Engineer: The target is the ribosomal silencing factor RsfS from Aquificota: MATIEKLKTALQAASDKKAEEPVILDLRKLSALADFFLIISSSSDIHGRTIADEITKRLKEKGTIPLSVEGYDLGNWILIDYGDIIIHIFRPETRELYGLENLWIDAPRIEPVELLK

The starting minibinder is: QERNLSPKVQKYKTWGSKKITWALGEGLKKGPKKAKKEAKKTKESYKKWVKENSDLSDKEFKDLSEVLDEIFEDIKKQLEKIDKMLKKANN

Here is the predicted structure of the unmutated complex.
């Protein structure tokens, strides 16, 4: 499955479950960690798990499963690793604390509205 | 950046990257230098744990170790950029 199709599917799933403040970072020129991060906020630990469930469900329906999922049970920071993309679902305080967007401040961004057309 | 890591190595890479990111967040409470120190310490401790506790072959462990080192170097560069920005903002 192409990387952009994974991003679009994940972002649509998150949007349909009312995920907040999506940010997509392009790390291809900056890090070996992944090609892209999708960073989103949840309103509660349960909401975060709901978003994660919908993302993994829709990608599985398209034949793609994650390499790993970390932090699902606690829910304040869920990491879904598909290899080329890594999806971070944070409670807002946790998102601010770890500051991935500030760490990667010079990463180009993909506008979520462009993927959701 | 395409990675041709085996599925087992990719799983350990994912676990390691989250542990390193967690150490960064805890260290950043005390500044970029502390964050770098904690991330490096966590990377080395995780490598040791994987070597002692995993079923990775020698080649698989070498592949994991190299990608974790590369990830840390990328993070180190970003922390250095942040440290420079903070110094300019304070001047």
């Amino acid at each position: 499955m192409a990387t952009i199709e994974k991003l679009k599917t994940a972002l649509q799933a998150a949007s349909d479950k009312k995920a907040e403040e999506p940010v997509i970072l392009d790390l291809r020129k900056l890090s070996a960690l992944a090609d892209f991060f999708l960073i989103i906020s949840s309103s509660s630990d349960i909401h975060g798990r709901t978003i994660a469930d919908e993302i993994t469900k829709r990608l599985k329906e398209k034949g793609t499963i994650p390499l790993s999922v970390e932090g699902y049970d606690l829910g304040n920071w869920i990491l879904i690793d598909y290899g080329d993309i890594i999806i971070h679902i944070f409670r807002p305080e946790t998102r601010e604390l770890y500051g991935l967007e500030n760490l990667w401040i010079d990463a180009p961004r993909i506008e979520p509205v462009e993927l959701l057309k | 950046q395409e990675r041709n890591l085996s599925p087992k190595v990719q799983k350990y890479k994912t676990w390691g990257s989250k542990k390193i990111t967690w150490a960064l967040g805890e260290g950043l409470k005390k500044g970029p230098k502390k964050a770098k120190k904690e991330a490096k310490k966590t990377k080395e401790s995780y490598k040791k744990w994987v070597k002692e506790n995993s079923d990775l072959s020698d080649k698989e462990f070498k592949d994991l170790s190299e990608v974790l080192d590369e990830i840390f170097e990328d993070i180190k560069k970003q922390l250095e950029k942040i440290d420079k920005m903070l110094k300019k903002a304070n001047n």

Analyst: All the structures and binding effects discussed here are predicted by computation, and none is measured in a laboratory.

Engineer: True or false: G25Y with Q78T would cost the binder some of its binding.

Analyst: True, binding is predicted to drop. In helix 3, the binder's Q78 rests against target L103 and W104 and hydrogen bonds to D106 and the L103 backbone. Its G25, in helix 1, only grazes target L97 and Y98. The variant cannot be placed reliably, so its contacts are unknown. Threonine may be too short for those bonds, or tyrosine too bulky.

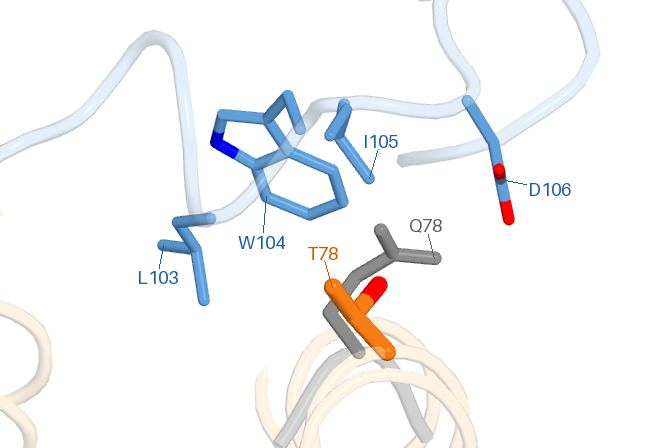
Q78T is shown with the old side chain in gray, the new one in orange, and target L103, W104, I105 and D106 in blue. Only one of the repeated predictions is pictured each time, with dashes for its possible hydrogen bonds; only those that persist from model to model count as bonds in the text.

Engineer: Would R3A with L28I be a step backward?

Analyst: No, the prediction is more like standing still. The binder's loop residue R3 brushes target A32, and its L28 in helix 1 brushes target Y98. Neither replacement holds a steady contact, but there seems little to lose. The starting design remains the current lead.

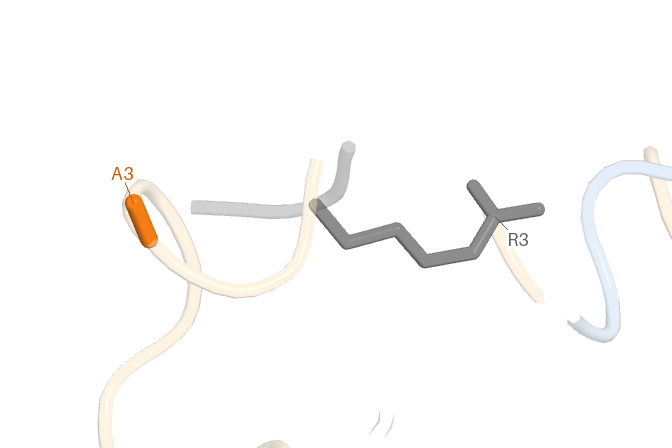
R3A is shown with the old binder laid onto the new pose and no target residue near enough to draw.

Engineer: How does Q78Y alone bind compared with the current lead?

Analyst: It is predicted to bind more weakly. No dependable pose emerges, but this design isolates binder position 78. A rigid aromatic ring probably cannot reproduce the bonds that glutamine's amide makes to target L103 and D106.

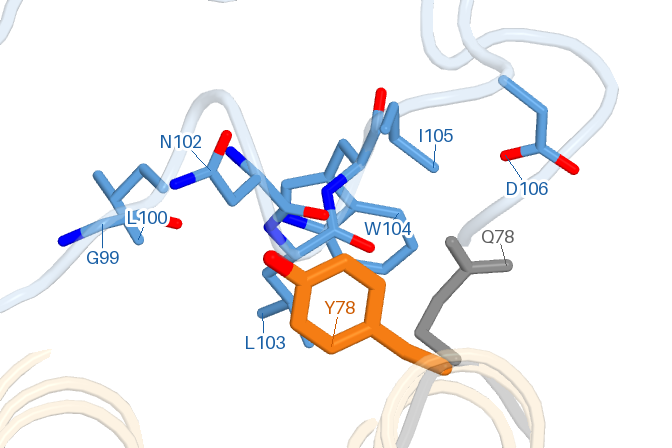
Q78Y is laid onto the earlier pose, near target L103, W104 and D106.

Engineer: Does R3S with T14H do anything to binding at all?

Analyst: Yes, it weakens predicted binding. The binder's T14, in helix 1, sits against target strand residues S68 and D81 and hydrogen bonds to D81, while its R3 hardly reaches target A32. Histidine may not fit where the small threonine does, though the variant's placement is uncertain and the substitutions are not separated.

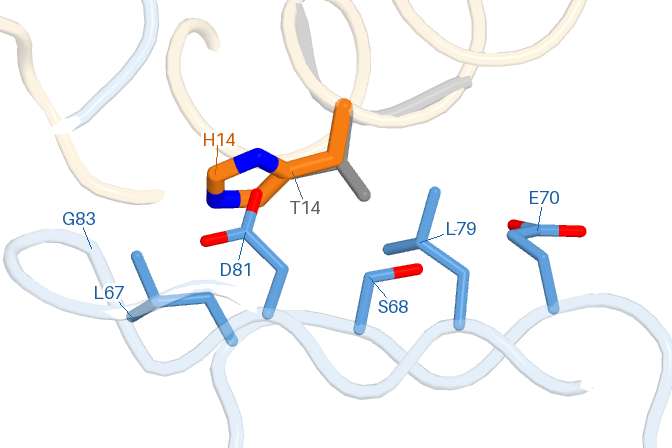
T14H is laid onto the earlier pose, near target S68, L79 and D81.

Engineer: Rank I71M with Q78M against the current lead. Which binds more strongly?

Analyst: The current lead does, by prediction. In helix 3, its I71 lies against target L33 and its Q78 bonds to target L103 and D106. The variant has no trustworthy pose. Methionine has roughly glutamine's reach but lacks the amide, and it may also fit position 71 less well than branched isoleucine.

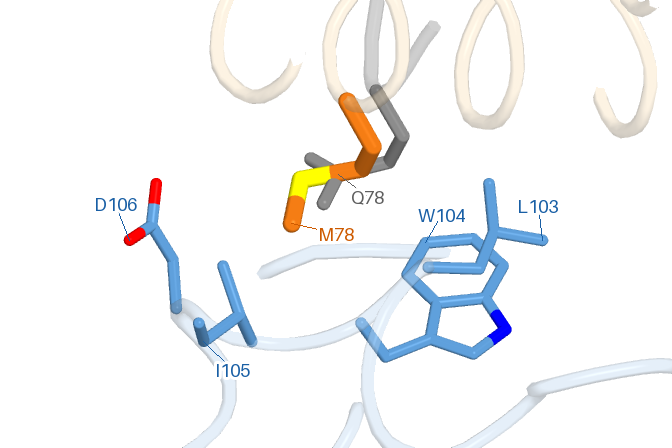
Q78M is shown with target L103, W104, I105 and D106.

Engineer: Does D74Q with K81H make the association less stable?

Analyst: Yes, the modelled association becomes less stable. From helix 3, the binder's D74 hydrogen bonds to target S31 and the A32 backbone, and its K81 forms a salt bridge with target D106. The new contacts are unresolved, but both substitutions plausibly disturb these polar links to the target's loops.

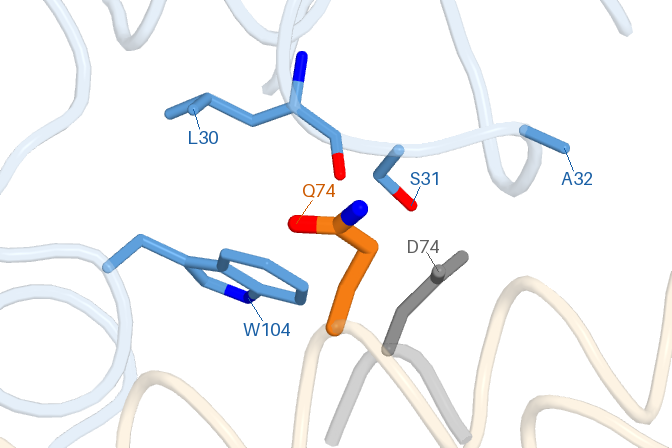
D74Q is shown with target L30, S31, A32 and W104.

Engineer: True or false: K29L would cost some binding.

Analyst: False; predicted binding is retained. At this helix 1 position, lysine and leucine both lean on target L97, which suggests that a hydrocarbon stretch is enough. The substitution is not carried forward.

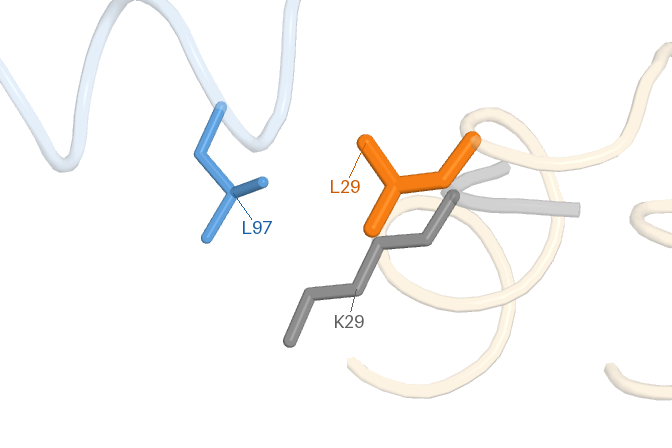
K29L is shown beside target L97.

Engineer: Would W22G be a step backward for this binder?

Analyst: No, it is a predicted step forward, and this design becomes the current lead. The binder's W22 in helix 1 presses on target Y98, whereas glycine only skims target W77 and Y98. Reduced contact does not explain the gain. Perhaps the large ring keeps the helix from settling against the target.

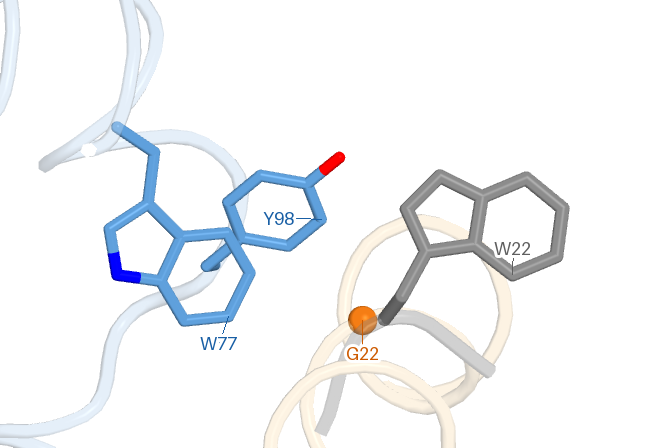
W22G is shown with target W77 and Y98.

Engineer: Describe how a design adding E2R and T21L binds compared with the current lead.

Analyst: It is predicted to bind far more tightly, and both substitutions are kept. In helix 1, the binder's T21 touches target W77 and L100, while leucine also reaches L33 and W104, apparently filling a hydrophobic patch. The binder's loop residue E2 has no lasting contact, but arginine forms a salt bridge with target D35 and lies against G83 and D84. Elsewhere, binder K13 gains a bond to the target's L33 backbone, and binder E26 meets target Y98. Either substitution could contribute.

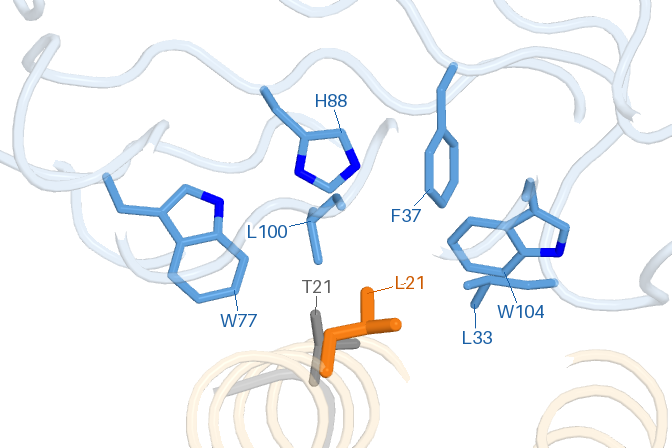
T21L is shown among target L33, F37, W77, H88, L100 and W104.

Engineer: Does W15A with K18M affect binding at all?

Analyst: Not really; the pair is computed to be neutral and is not kept. Both sit in helix 1. Alanine gives up most of the tryptophan's contact with target E70. Methionine loses the lysine's hydrogen bond to the target's W77 backbone but still covers E70, W77 and L79, so that packing may matter more than the charge.

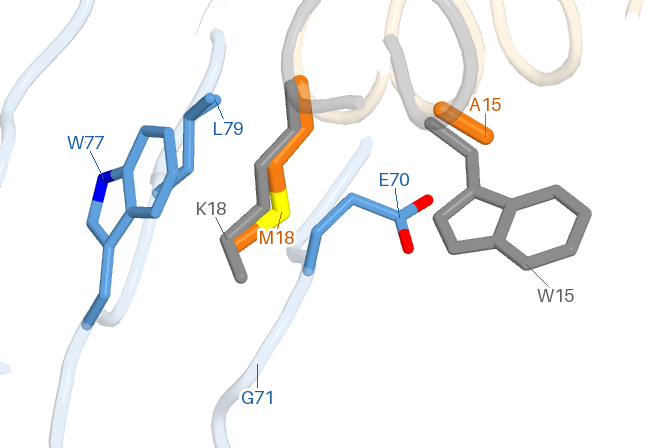
K18M and W15A are shown with target E70, G71, W77 and L79.

Engineer: Which binds more strongly, Q10R with I82F or the current lead?

Analyst: The current lead, by a wide predicted margin. At binder position 10 in helix 1, arginine stays against target L67 but loses glutamine's hydrogen bond to D81. In helix 3, the binder's I82 nestles against target L103 and I105, whereas phenylalanine merely grazes N102. Binder K18 also loses its bond to the target's W77 backbone, and binder E26 leaves target Y98. The damage could start from either helix.

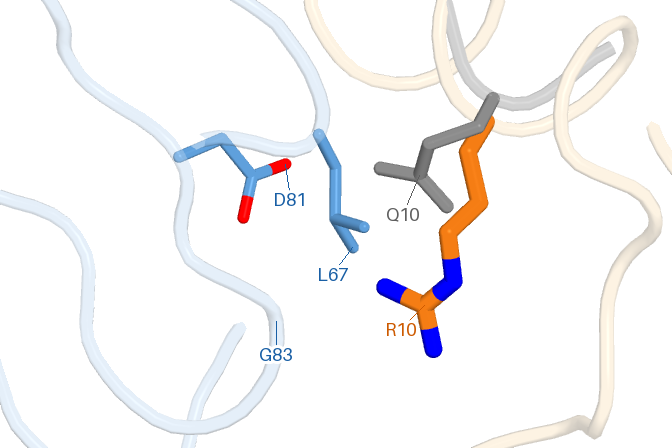
Q10R is shown with target L67, D81 and G83.

Engineer: Does R2H with K18I make the association less stable?

Analyst: Yes, much less stable in the prediction. Histidine loses the arginine's salt bridge to target D35 and only skims the nearby loops. Isoleucine keeps target E70 and L79 but loses both the packing and the backbone bond at W77, perhaps because it is shorter and branched. Binder W15 gains a hydrogen bond to target E70, but binder Q10, L21 and E26 lose their links to target D81, L33 and Y98, respectively.

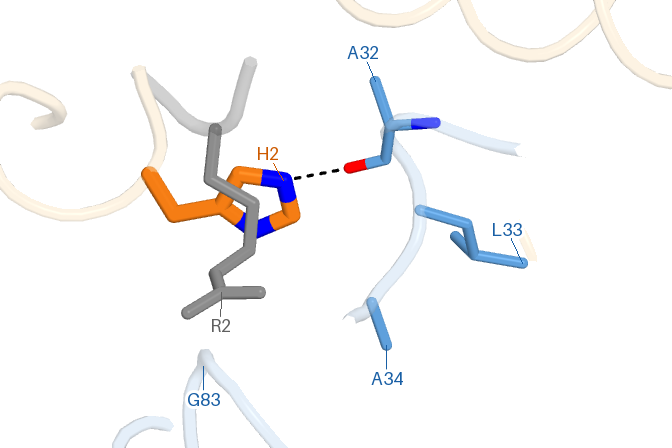
R2H is shown near target A32, L33, A34 and G83, with the old binder laid onto the new pose.

Engineer: True or false: R2P would cost the binder some of its binding.

Analyst: False; binding is expected to hold. Proline gives up the salt bridge to target D35 but still rests on G83 and D84. The bridge therefore looks dispensable, and its loss alone is unlikely to explain the previous design. The current lead keeps R2.

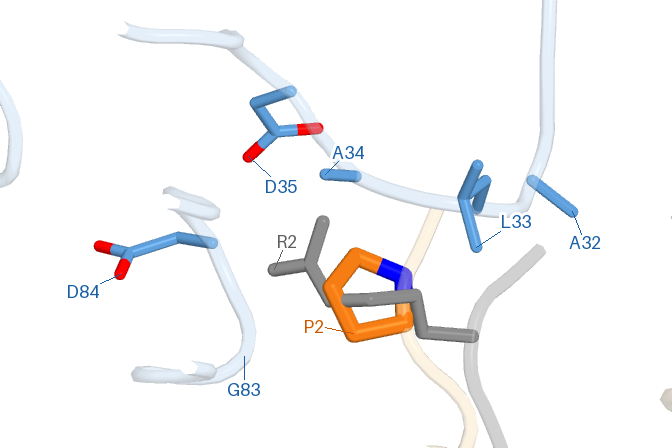
R2P is shown near target D35, G83 and D84.

Engineer: Would Q10R with D74I be a step backward?

Analyst: Yes, predicted binding worsens sharply. Arginine again touches target L67 without bonding to D81. Isoleucine sits against target A32, but its side chain cannot accept the hydrogen bonds that aspartate makes with S31 and the A32 backbone. Binder L21 and E26 also lose target L33 and Y98. Each substitution removes polar bonding, so neither can take the blame alone.

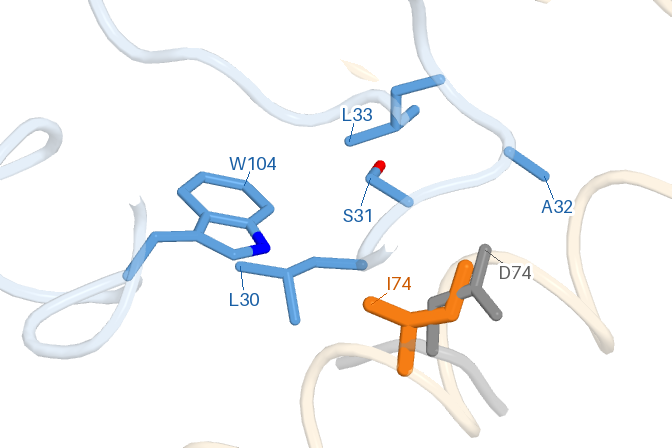
D74I is shown with target L30, S31, A32, L33 and W104.

Engineer: How does Q1Y with Q78Y bind compared with the current lead?

Analyst: Far more weakly, according to the prediction. At the binder's free end, Q1 makes no steady contact, and tyrosine just brushes target R28 and A32. Binder Y78 lies on target N102 and L103, giving up W104 and the bonds to D106 and the L103 backbone. Binder Q10 also loses its bond to target D81. Since Q78Y alone sets back the starting design, it is the likelier cause.

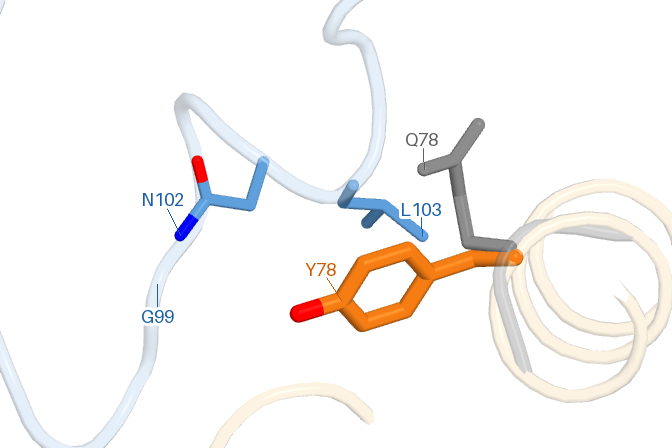
Q78Y is shown near target G99, N102 and L103, with the old binder laid onto the new pose.

Engineer: Does W15A with L24A do anything to binding?

Analyst: Yes, it strengthens predicted binding, and both join the current lead. In helix 1, A15 still touches target E70, while A24 gives up most of leucine's contact with target L103. Binder L21, L28 and I75 gain contacts with target F37, N102 and W104, respectively. In exchange, binder K13 loses its bond to the target's L33 backbone, and binder K18 and L21 come off target E70 and W77. Smaller side chains may let the helices reseat. W15A is neutral alongside K18M, which hints at a role for L24A without isolating it.

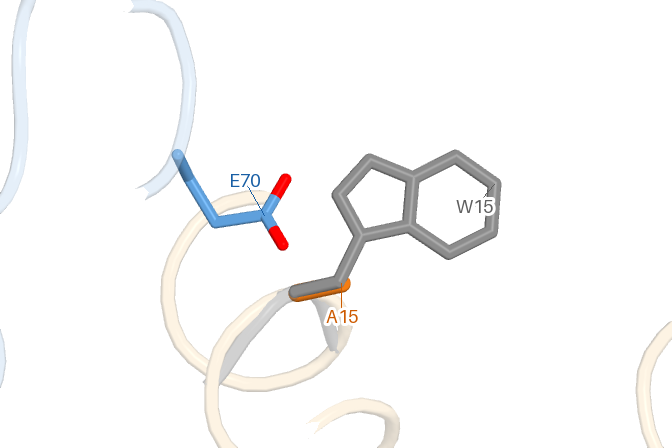
W15A is shown beside target E70.

Engineer: Rank K18M with G22A against the current lead. Which is stronger?

Analyst: Neither; they look equivalent in the prediction, so the current lead stands. Methionine loses the bond to the target's W77 backbone, keeps the packing on W77 and L79, and adds E70. Alanine settles against target W77 and Y98, which glycine hardly reaches, and binder L21 trades target F37 for L100. Binder position 22 seems to have room for a methyl group.

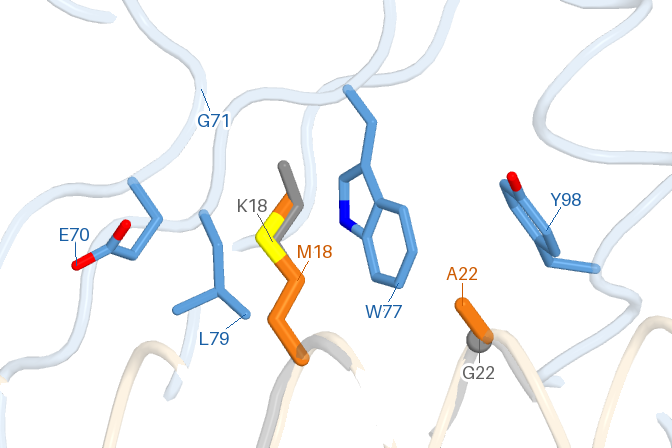
K18M and G22A are shown with target E70, G71, W77, L79 and Y98.

Engineer: Does L21Y with I82Y make the association less stable?

Analyst: Yes, computed stability falls. At binder position 21, tyrosine keeps target F37 and adds L100 but loses L33 and W104. At position 82, contact shifts from target L103 to I105. Binder A24 and K81 gain packing on target L103 and D106, but binder D74 and Q78 lose their bonds to the target backbone, and binder I75 leaves target W104. One or both rings may be pushing helix 3 out of place.

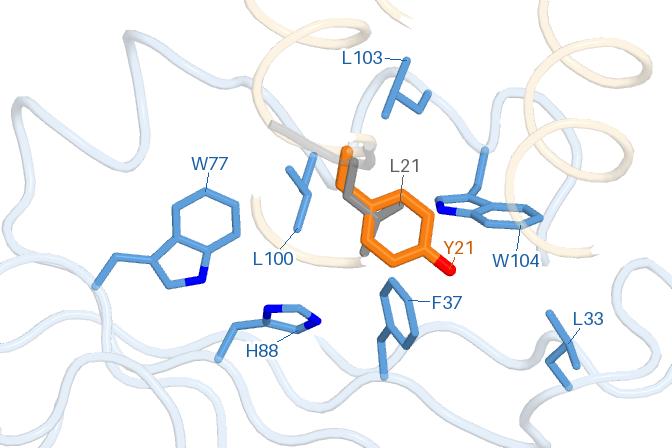
L21Y is shown among target L33, F37, W77, L100 and W104.

Engineer: True or false: K13S would cost some binding.

Analyst: False; modelled binding is about the same, and the current lead keeps K13. Serine at this helix 1 position loses the salt bridge to target D81 and makes no steady contact. Binder R2 picks up a bridge to target D81, along with packing and a backbone bond at L33, which may compensate.

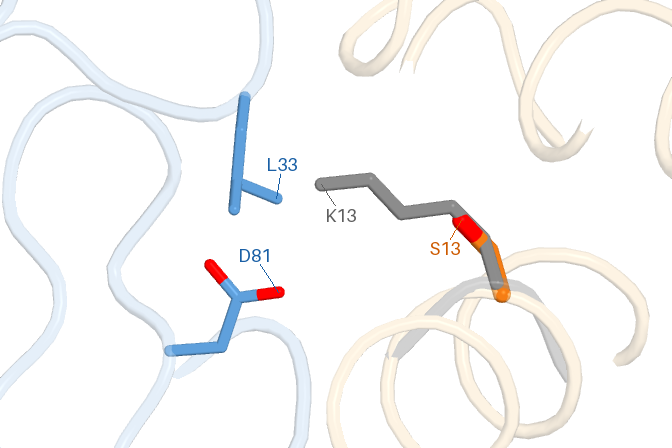
K13S is shown with target L33 and D81.

Engineer: Which design ranks best overall?

Analyst: The one carrying E2R, W15A, T21L, W22G and L24A. It is predicted to bind far better than the start, with a confidently modelled interface: QRRNLSPKVQKYKTAGSKKILGAAGEGLKKGPKKAKKEAKKTKESYKKWVKENSDLSDKEFKDLSEVLDEIFEDIKKQLEKIDKMLKKANN

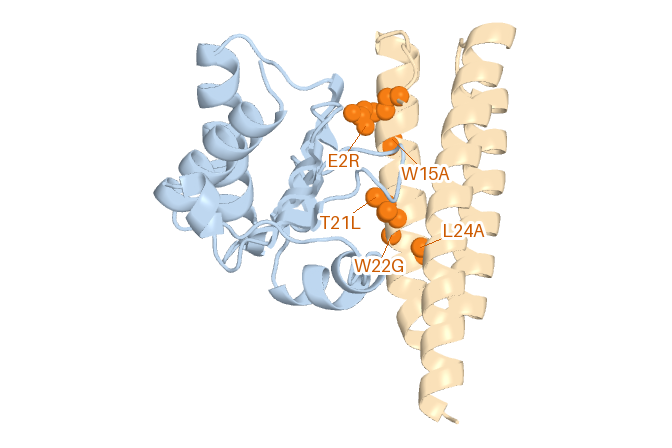
The whole final complex shows the target in pale blue, the binder in pale orange, and the side chains that differ from the start as orange spheres.

Engineer: What does this target want from a binder?

Analyst: The predictions favor medium-sized aliphatic side chains on its hydrophobic surface, though much of the evidence comes from paired substitutions. Binder L21 sits against target L33, F37 and W104. From helix 3, binder I71 covers target L33, and binder I75, L79 and I82 gather around target L103.

Around that packing, they favor well-matched hydrogen bonding groups. Binder Q78, the best supported, bonds to target D106 and the L103 backbone. Binder D74 holds target S31 and A32, and binder Q10 and T14 both bond to target D81. Helix 1 also does well with a long, unbranched lysine or methionine at 18 to reach target W77, glycine or alanine at 22, and alanines together at 15 and 24.

They disfavor replacing the binder's Q78, and designs with aromatic rings at 21 or 82, arginine at 10, histidine at 14, isoleucine at 18, or glutamine or isoleucine at 74. The binder's charges at 2, 13 and 29 can each be given up singly with little predicted effect.